Scientist: The target is a Bacteroidota HTH hxlR-type domain-containing protein: MLTREGCPKNVLAIKDALEALEGKWKLLIMLSLSTGTKRFKEISKDINGITDKMLSKELKMLEENKLIKRDVFDTFPPTVEYSITKHGKSIEKVLDALYLWGLEHRKQVMQK

The starting nanobody, numbered sequentially, is: EVQLVESGGGLVQAGGSLRLSCVASGINSSLIMMAWYRQPPGNERDWVATIRPWRTLYADSVKGRFTVSRDNAKNTLYLQMNSLEPEDTATYYCWDFMKQIWGQGTLVTVSS

In silico complex, binder last:
């Protein structure tokens, strides 16, 4: 019996990982920030179709999960910058695993 | 609106070389995660290579012969194809993962 309150630790870790990366925007945002520190509008320009509302929501979730860092600088007007963290950079290992698995999966699905 | 335009295709003898270009144009173009695909005559589109931050990946069939590179100042992705074989005959497409767009393709014909 696997409920939210009674889940084993290993199931909870899988769920946490999926939630941290779910949807189509989080990975794209992290890829954008992998090329350097950026302001909100720069990230928005990298990604087709993301609204400002959605980008703001996704950035907050990524920051809460310590995958990105938000810095506010005392300039006029104030400057806000986003950067990928060391933990966020570890996503490359996840991408490699998903990519390799996806190549084999596609072969299996495309078999006669 | 971002557009991808491939060029550099043509007829080449086996053993020869070609360099394909993919120019990204329009407001907000970027080259964060890009791929080359190819579609042999009468067949499905096959993955060739992907370039992203810190990582370049190649299909086994082209490793050692093809090299992907980019020039961010010119918003141009390159595919250097060496030691061409007749089975490399295809229409070559670039793909922008961040923007979810394809180029129109450039035809490469390798004669024996």
């Amino acid at each position: 019996m696997l409920t939210r309150e009674g889940c084993p630790k290993n199931v909870l870790a899988i769920k946490d990982a999926l939630e941290a990366l779910e949807g189509k925007w989080k990975l794209l945002i992290m890829l954008s920030l992998s090329t350097g520190t950026k302001r909100f509008k720069e990230i928005s320009k990298d990604i087709n179709g993301i609204t400002d509302k959605m980008l703001s929501k996704e950035l907050k979730m990524l920051e809460e999960n310590k995958l990105i860092k938000r810095d506010v600088f005392d300039t006029f007007p104030p400057t806000v910058e986003y950067s990928i963290t060391k933990h966020g950079k570890s996503i490359e290992k996840v991408l490699d695993a998903l990519y390799l698995w996806g190549l084999e999966h596609r072969k299996q699905v495309m078999q006669k | 609106e971002v557009q991808l335009v491939e060029s550099g295709g043509g007829l080449v003898q086996a053993g020869g070389s070609l360099r394909l270009s993919c120019v990204a144009s329009g407001i907000n173009s970027s080259l964060i995660m890009m791929a080359w695909y190819r579609q042999p005559p009468g067949n499905e589109r096959d993955w060739v290579a992907t370039i992203r931050p810190w990582r370049t990946l190649y299909a086994d069939s082209v490793k050692g012969r093809f090299t992907v590179s980019r020039d961010n100042a010119k918003n141009t992705l390159y595919l250097q194809m060496n030691s061409l074989e007749p089975e490399d005959t295809a229409t070559y497409y670039c793909w922008d993962f961040m923007k979810q767009i394809w180029g129109q393709g450039t035809l490469v014909t390798v004669s024996s």

Colleague: All structures and binding changes here are computed predictions, not experimental observations.

Scientist: What about S30Y, M33L and R55H? Binder Ser30 and Met33 graze target Asp46 and Leu31, respectively, and Arg55 in CDR2 forms a salt bridge with target Asp96.

Colleague: Computed binding goes down. Leu33 packs against Leu31, but the mostly uncharged His55 only rests against Asp96. Losing the salt bridge may outweigh the added packing.

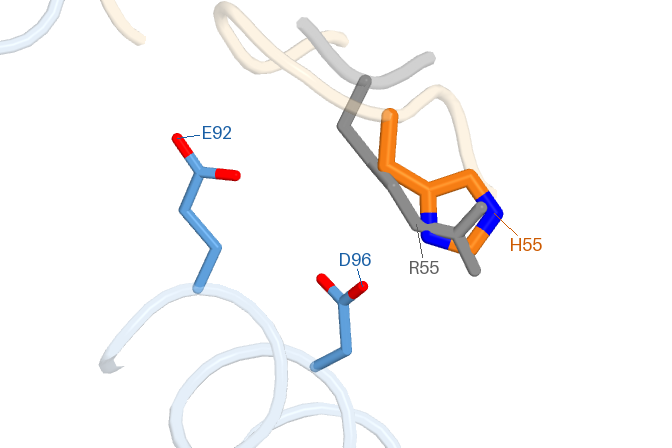
R55H beside target Glu92 and Asp96, with old side chains gray, new ones orange and target residues blue. Only one of the repeated predictions is pictured each time, with dashes for its possible hydrogen bonds; the discussion ignores those that don't recur across predictions.

Scientist: And S29Y with W54F? Ser29 in CDR1 has no stable contact, while Trp54 in CDR2 brushes target Ser34 and Glu92.

Colleague: Predicted affinity rises, making this the current lead. Tyr29 makes no lasting contact and Phe54 only grazes Ser34, so neither explains the gain directly. Binder Met98 does acquire a backbone hydrogen bond with target Asn48.

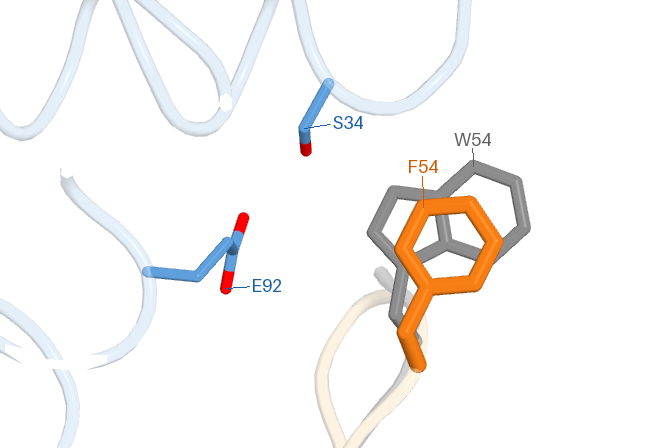
W54F near target Ser34 and Glu92.

Scientist: What do F54Y and R55K do? Phe54 skims target Ser34, and Arg55 pairs with target Asp96.

Colleague: They are predicted to be neutral, so the current lead stays. Tyr54 finds no steady partner, and Lys55 keeps the salt bridge, suggesting that either positive side chain can serve.

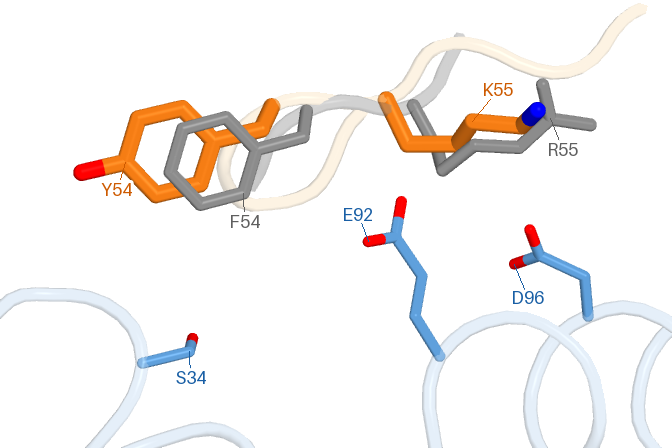
R55K and F54Y with target Ser34, Glu92 and Asp96.

Scientist: In CDR3, how do F97L and Q100E fare? Phe97 lies against target Leu28 and Leu31, while Gln100 has no stable contact.

Colleague: They give a predicted gain, and both enter the current lead. Leu97 lightly touches target Leu28 and Tyr99, and Glu100 grazes target Asn48. Such sparse contacts leave the improvement unexplained.

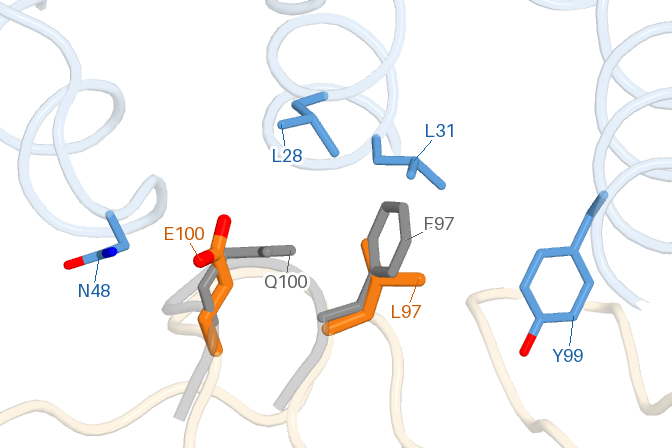
F97L and Q100E among target Leu28, Leu31, Asn48 and Tyr99.

Scientist: What about R52L and L57Y in CDR2? Arg52 forms salt bridges with target Glu92 and Asp96 and touches Leu95. Leu57 rests on target Tyr99 and Leu100.

Colleague: The pair is expected to reduce affinity. Tyr57 keeps that packing and hydrogen-bonds to Asp96, but Leu52 merely brushes target Leu31. It probably offers too little in exchange for the salt bridges.

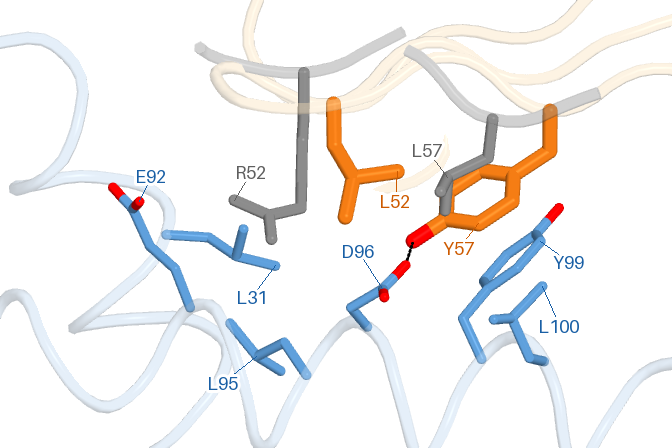
L57Y and R52L with target Leu31, Glu92, Leu95, Asp96, Tyr99 and Leu100.

Scientist: And I32Y with A35D, in CDR1? Ile32 nestles against target Leu31, Thr35 and Asp46, while Ala35 just reaches target Tyr99.

Colleague: Predicted affinity falls sharply. No reliable binding arrangement emerges, so the cause is uncertain. Tyrosine may crowd the site, or aspartate may put a charge somewhere sheltered.

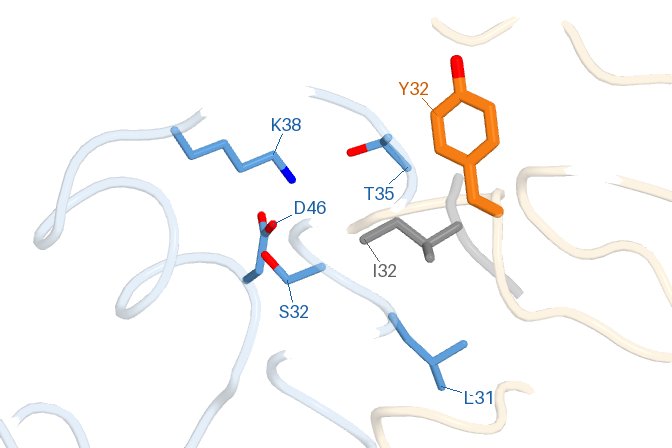
I32Y near target Leu31, Ser32, Thr35, Lys38 and Asp46.

Scientist: What if F54Y comes with E100D? Phe54 and Glu100 lightly touch target Ser34 and Asn48, respectively.

Colleague: That is predicted to be deleterious. Both light contacts persist, while binder Leu57 loses its packing with target Leu100. How either substitution would cause that is unclear.

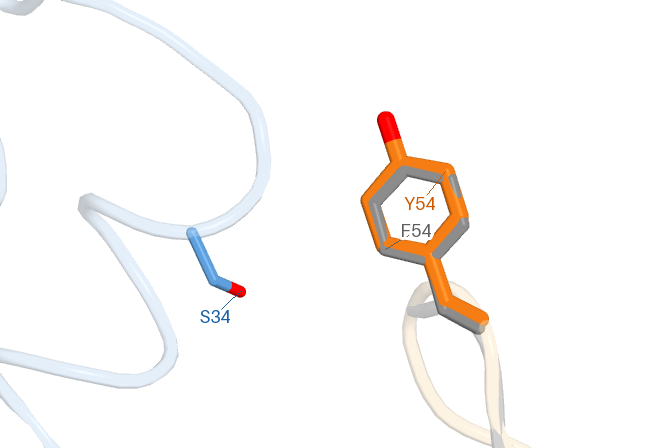
F54Y beside target Ser34.

Scientist: Consider S30Y, T50L and R55W. Ser30 grazes target Asp46, Thr50 in CDR2 packs against and hydrogen-bonds to target Tyr99, and Arg55 pairs with target Asp96.

Colleague: The predicted loss is large, and the binder cannot be placed with confidence. Leucine cannot supply threonine's hydrogen bond, nor tryptophan arginine's charge, so both may contribute.

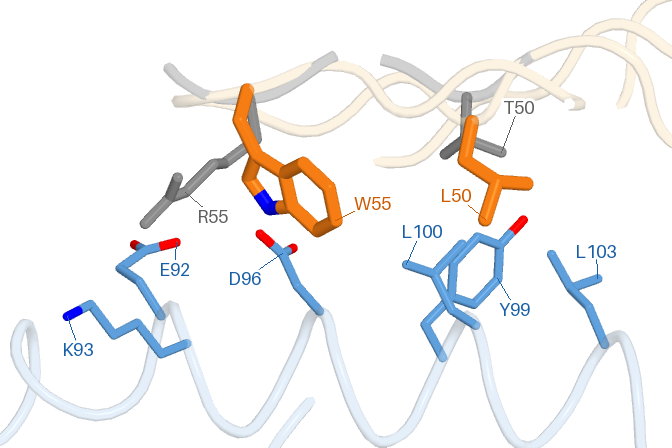
R55W and T50L overlaid on the earlier design's pose, near target Glu92, Asp96 and Tyr99.

Scientist: What about M33A, R52F and F54W? Met33 in CDR1 lies against target Leu31 and Tyr99, Arg52 holds target Glu92 and Asp96, and Phe54 skims target Ser34.

Colleague: Computed binding goes up, and the current lead takes all three. Phe52 packs against Leu31 and Tyr99. The restored Trp54 now covers target Leu31, Ser34, Glu92 and Leu95 and hydrogen-bonds to Asp96. The small Ala33 may make room for these rings, whose packing plausibly repays the lost salt bridges.

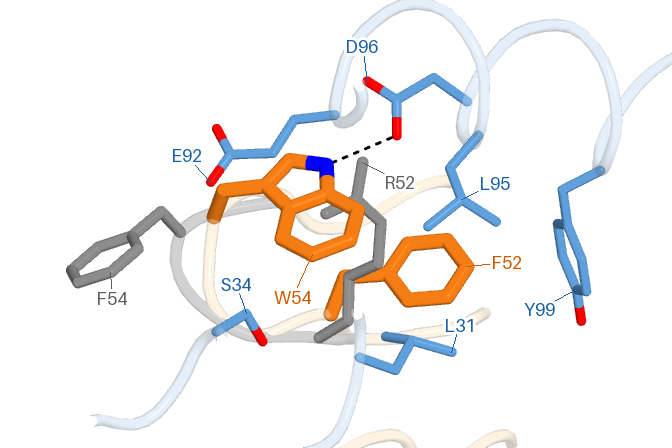
R52F and F54W with target Leu31, Ser34, Glu92, Leu95, Asp96 and Tyr99.

Scientist: How about I32F, R55D and L57V? Ile32 contacts target Leu31, Ser32, Thr35 and Asp46. Arg55 pairs with target Asp96, and Leu57 touches target Leu100.

Colleague: Predicted affinity falls. Val57 packs against target Tyr99 and Leu100, but Phe32 loses Leu31 and Ser32, and Asp55 sits close to Asp96. Repulsion and a poorer fit probably both matter.

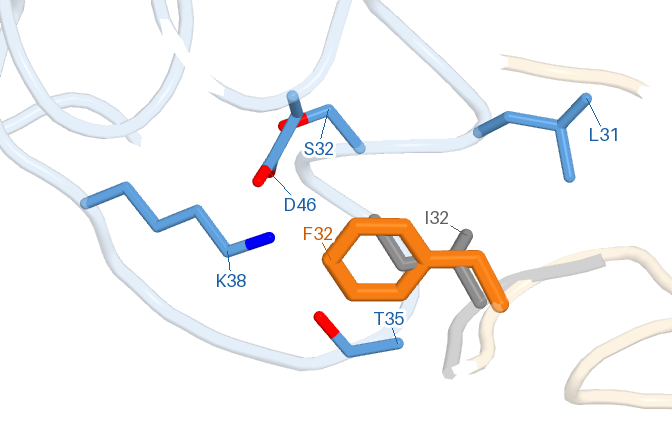
I32F among target Leu31, Ser32, Thr35, Lys38 and Asp46.

Scientist: And M98Q with K99D, in CDR3? Met98 packs against target Leu28, Leu31, Ser32 and Asp46, with a backbone bond to Asn48. Lys99 hydrogen-bonds to target Lys45's backbone.

Colleague: They are predicted to be strongly deleterious. The binder shifts, leaving Gln98 against target Leu103 and Asp99 without a steady partner. Glutamine likely suits the leucine patch poorly, and aspartate's side chain cannot donate lysine's hydrogen bond.

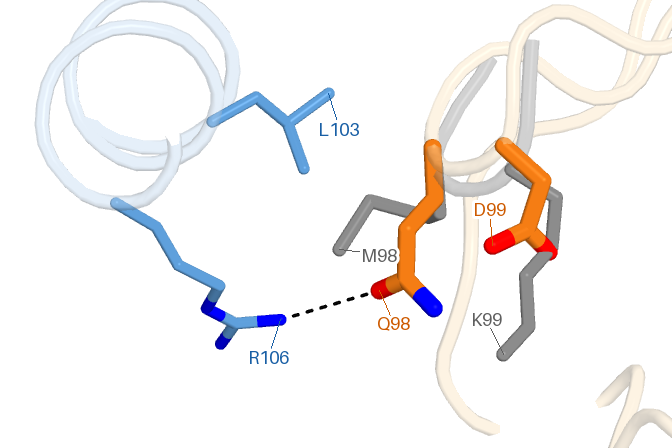
M98Q and K99D near target Leu103 and Arg106, with the old binder overlaid on the new pose.

Scientist: What happens with A33L and K99E? Ala33 grazes target Leu31, and Lys99 bonds to target Lys45's backbone.

Colleague: There is a predicted loss. Leu33 adds no real packing, and Glu99 only skims target Lys45, Asp46 and Asn48. The missing hydrogen bond and a negative charge near Asp46 may be responsible.

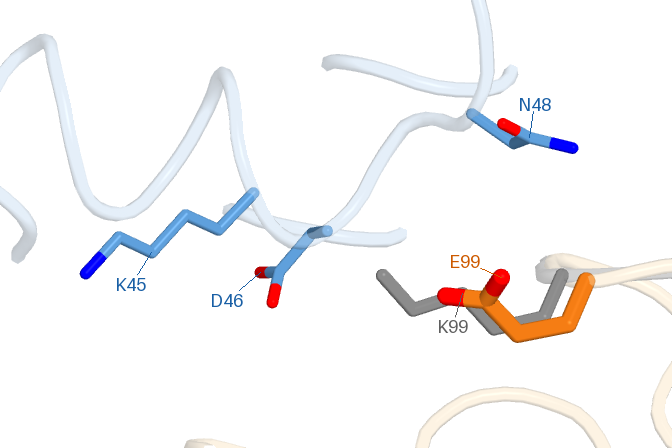
K99E with target Lys45, Asp46 and Asn48.

Scientist: And T50V with F52Y? Thr50 hydrogen-bonds to target Tyr99, while Phe52 packs against it and target Leu31.

Colleague: Computed binding goes down steeply. Val50 keeps the packing without the bond, Tyr52 makes only glancing contacts, and binder Trp47 and Leu97 lose their packing on Tyr99. Removing one hydroxyl and adding another seems to unsettle this cluster.

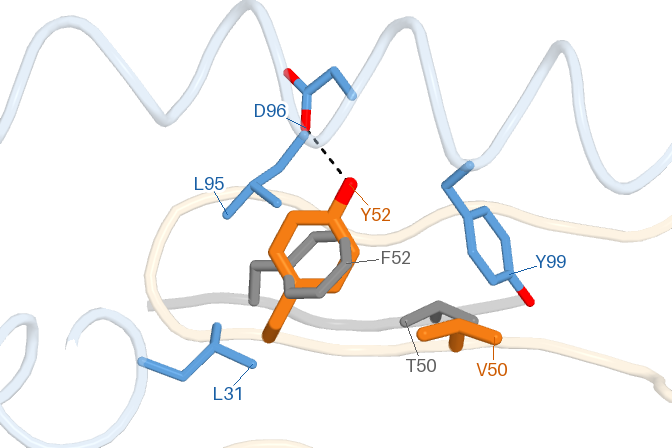
F52Y and T50V near target Leu31, Leu95, Asp96 and Tyr99.

Scientist: What about T50I and F52W, at those same positions facing target Tyr99?

Colleague: This variant is expected to reduce affinity. Trp52 retains the packing and adds a hydrogen bond to target Asp96, but Ile50 cannot hydrogen-bond to Tyr99. That points toward the threonine hydroxyl's importance, without isolating it.

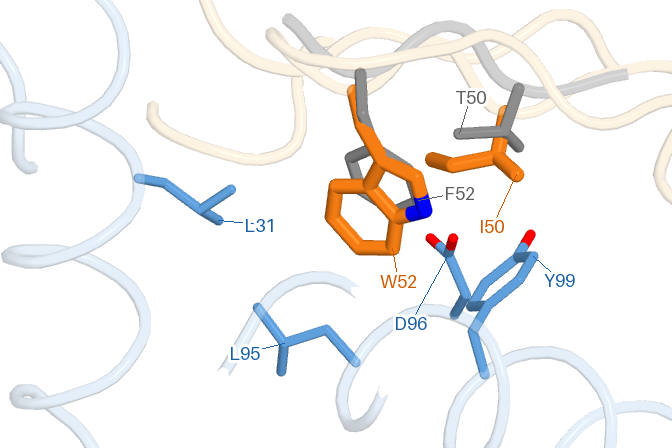
F52W and T50I near target Leu31, Leu95, Asp96 and Tyr99.

Scientist: How does I32E fare with F52Y? Both old residues touch target Leu31, with Ile32 also reaching Ser32, Thr35 and Asp46, and Phe52 reaching Tyr99.

Colleague: Predicted affinity falls a long way. Glu32 keeps only Thr35, and Tyr52 only Tyr99. Both give up Leu31, suggesting that added polarity suits this greasy spot poorly.

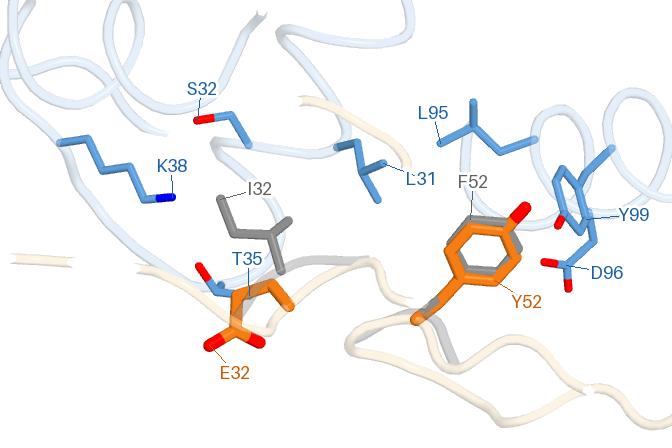
I32E and F52Y with target Leu31, Ser32, Thr35, Lys38, Leu95, Asp96 and Tyr99.

Scientist: Consider F52I, W54E and M98F. All three old residues pack against target Leu31, and Trp54 also hydrogen-bonds to target Asp96.

Colleague: The result is a large predicted loss. Phe98 preserves methionine's packing and adds target Ile47, but Ile52 hardly touches the target, and Glu54 trades tryptophan's contacts for a salt bridge with target Lys89. Losing both CDR2 rings is the likeliest cause.

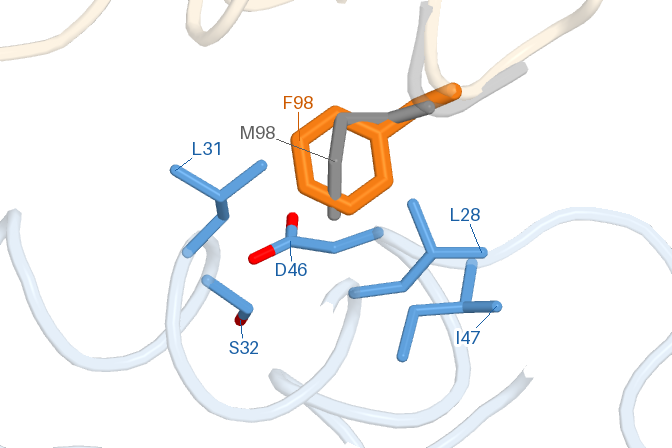
M98F among target Leu28, Leu31, Ser32, Asp46 and Ile47.

Scientist: And I32Q, W54S and M98Y? Ile32 and Met98 share target Leu31, Ser32 and Asp46, while Trp54 spans target Leu31, Ser34, Glu92 and Leu95.

Colleague: They are expected to reduce affinity greatly. Gln32 has no stable contact. Ser54 hydrogen-bonds to Glu92, and Tyr98 to the backbone of target Leu28 and Ser32, but these bonds apparently cannot replace the lost packing.

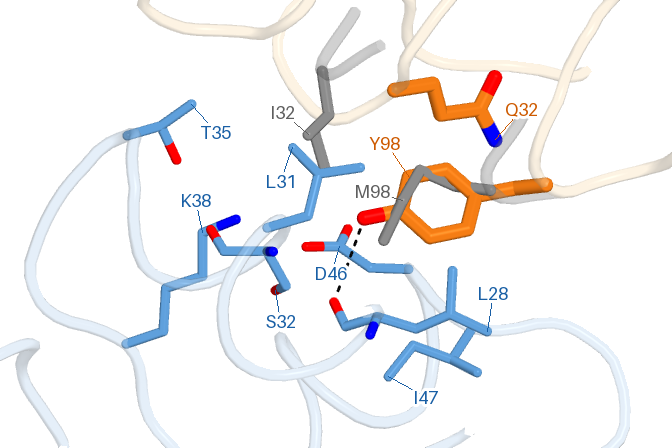
M98Y and I32Q with target Leu28, Leu31, Ser32, Thr35, Asp46 and Ile47.

Scientist: What about I32T with L97F? Ile32 covers target Leu31, Ser32, Thr35 and Asp46, and Leu97 now rests against target Tyr99.

Colleague: Computed binding goes down. Phe97 still packs against Tyr99, but Thr32 keeps only Leu31, probably being too small to fill isoleucine's place.

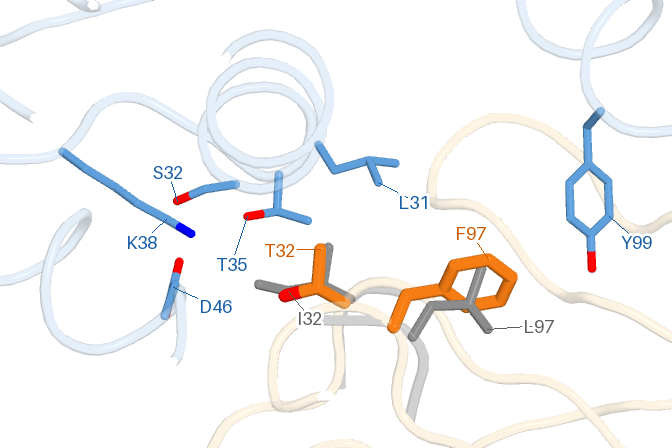
I32T and L97F near target Leu31, Ser32, Thr35, Asp46 and Tyr99.

Scientist: Which design comes out best overall?

Colleague: The one carrying S29Y, M33A, R52F, F97L and Q100E, with Trp54 restored. Its interface is confidently modelled, and its predicted binding is far better than the starting design's: EVQLVESGGGLVQAGGSLRLSCVASGINYSLIAMAWYRQPPGNERDWVATIFPWRTLYADSVKGRFTVSRDNAKNTLYLQMNSLEPEDTATYYCWDLMKEIWGQGTLVTVSS

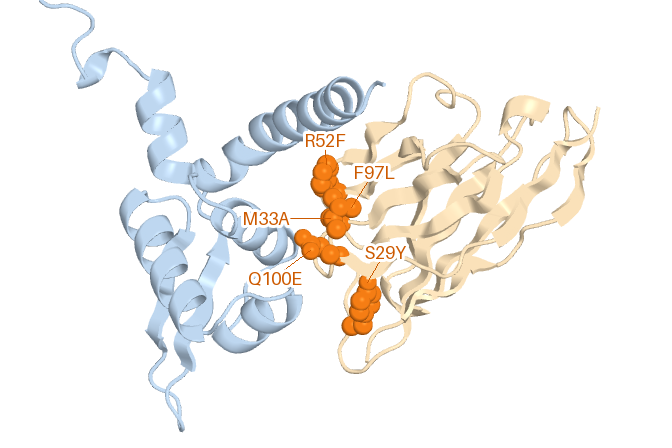
The final complex, with the target pale blue, the binder pale orange and side chains that differ from the start as orange spheres.

Scientist: So what does this target want from a binder?

Colleague: The predictions favor nonpolar packing around target Leu31, from binder Ile32, Phe52, Trp54 and Met98, with a small residue at 33. Binder Trp47, Phe52 and Leu97 surround target Tyr99, and Thr50 supplies a hydroxyl to bond with it. They also favor a positive side chain at 55 facing target Asp96, and a donor such as Lys99 for target Lys45's backbone.

They disfavor acids at 55 or 99, losing the hydroxyl at 50, tyrosine or aliphatic residues at 52, small or acidic residues at 54, and polar or bulky replacements for Ile32. Since every variant combines substitutions, these individual preferences remain inferences.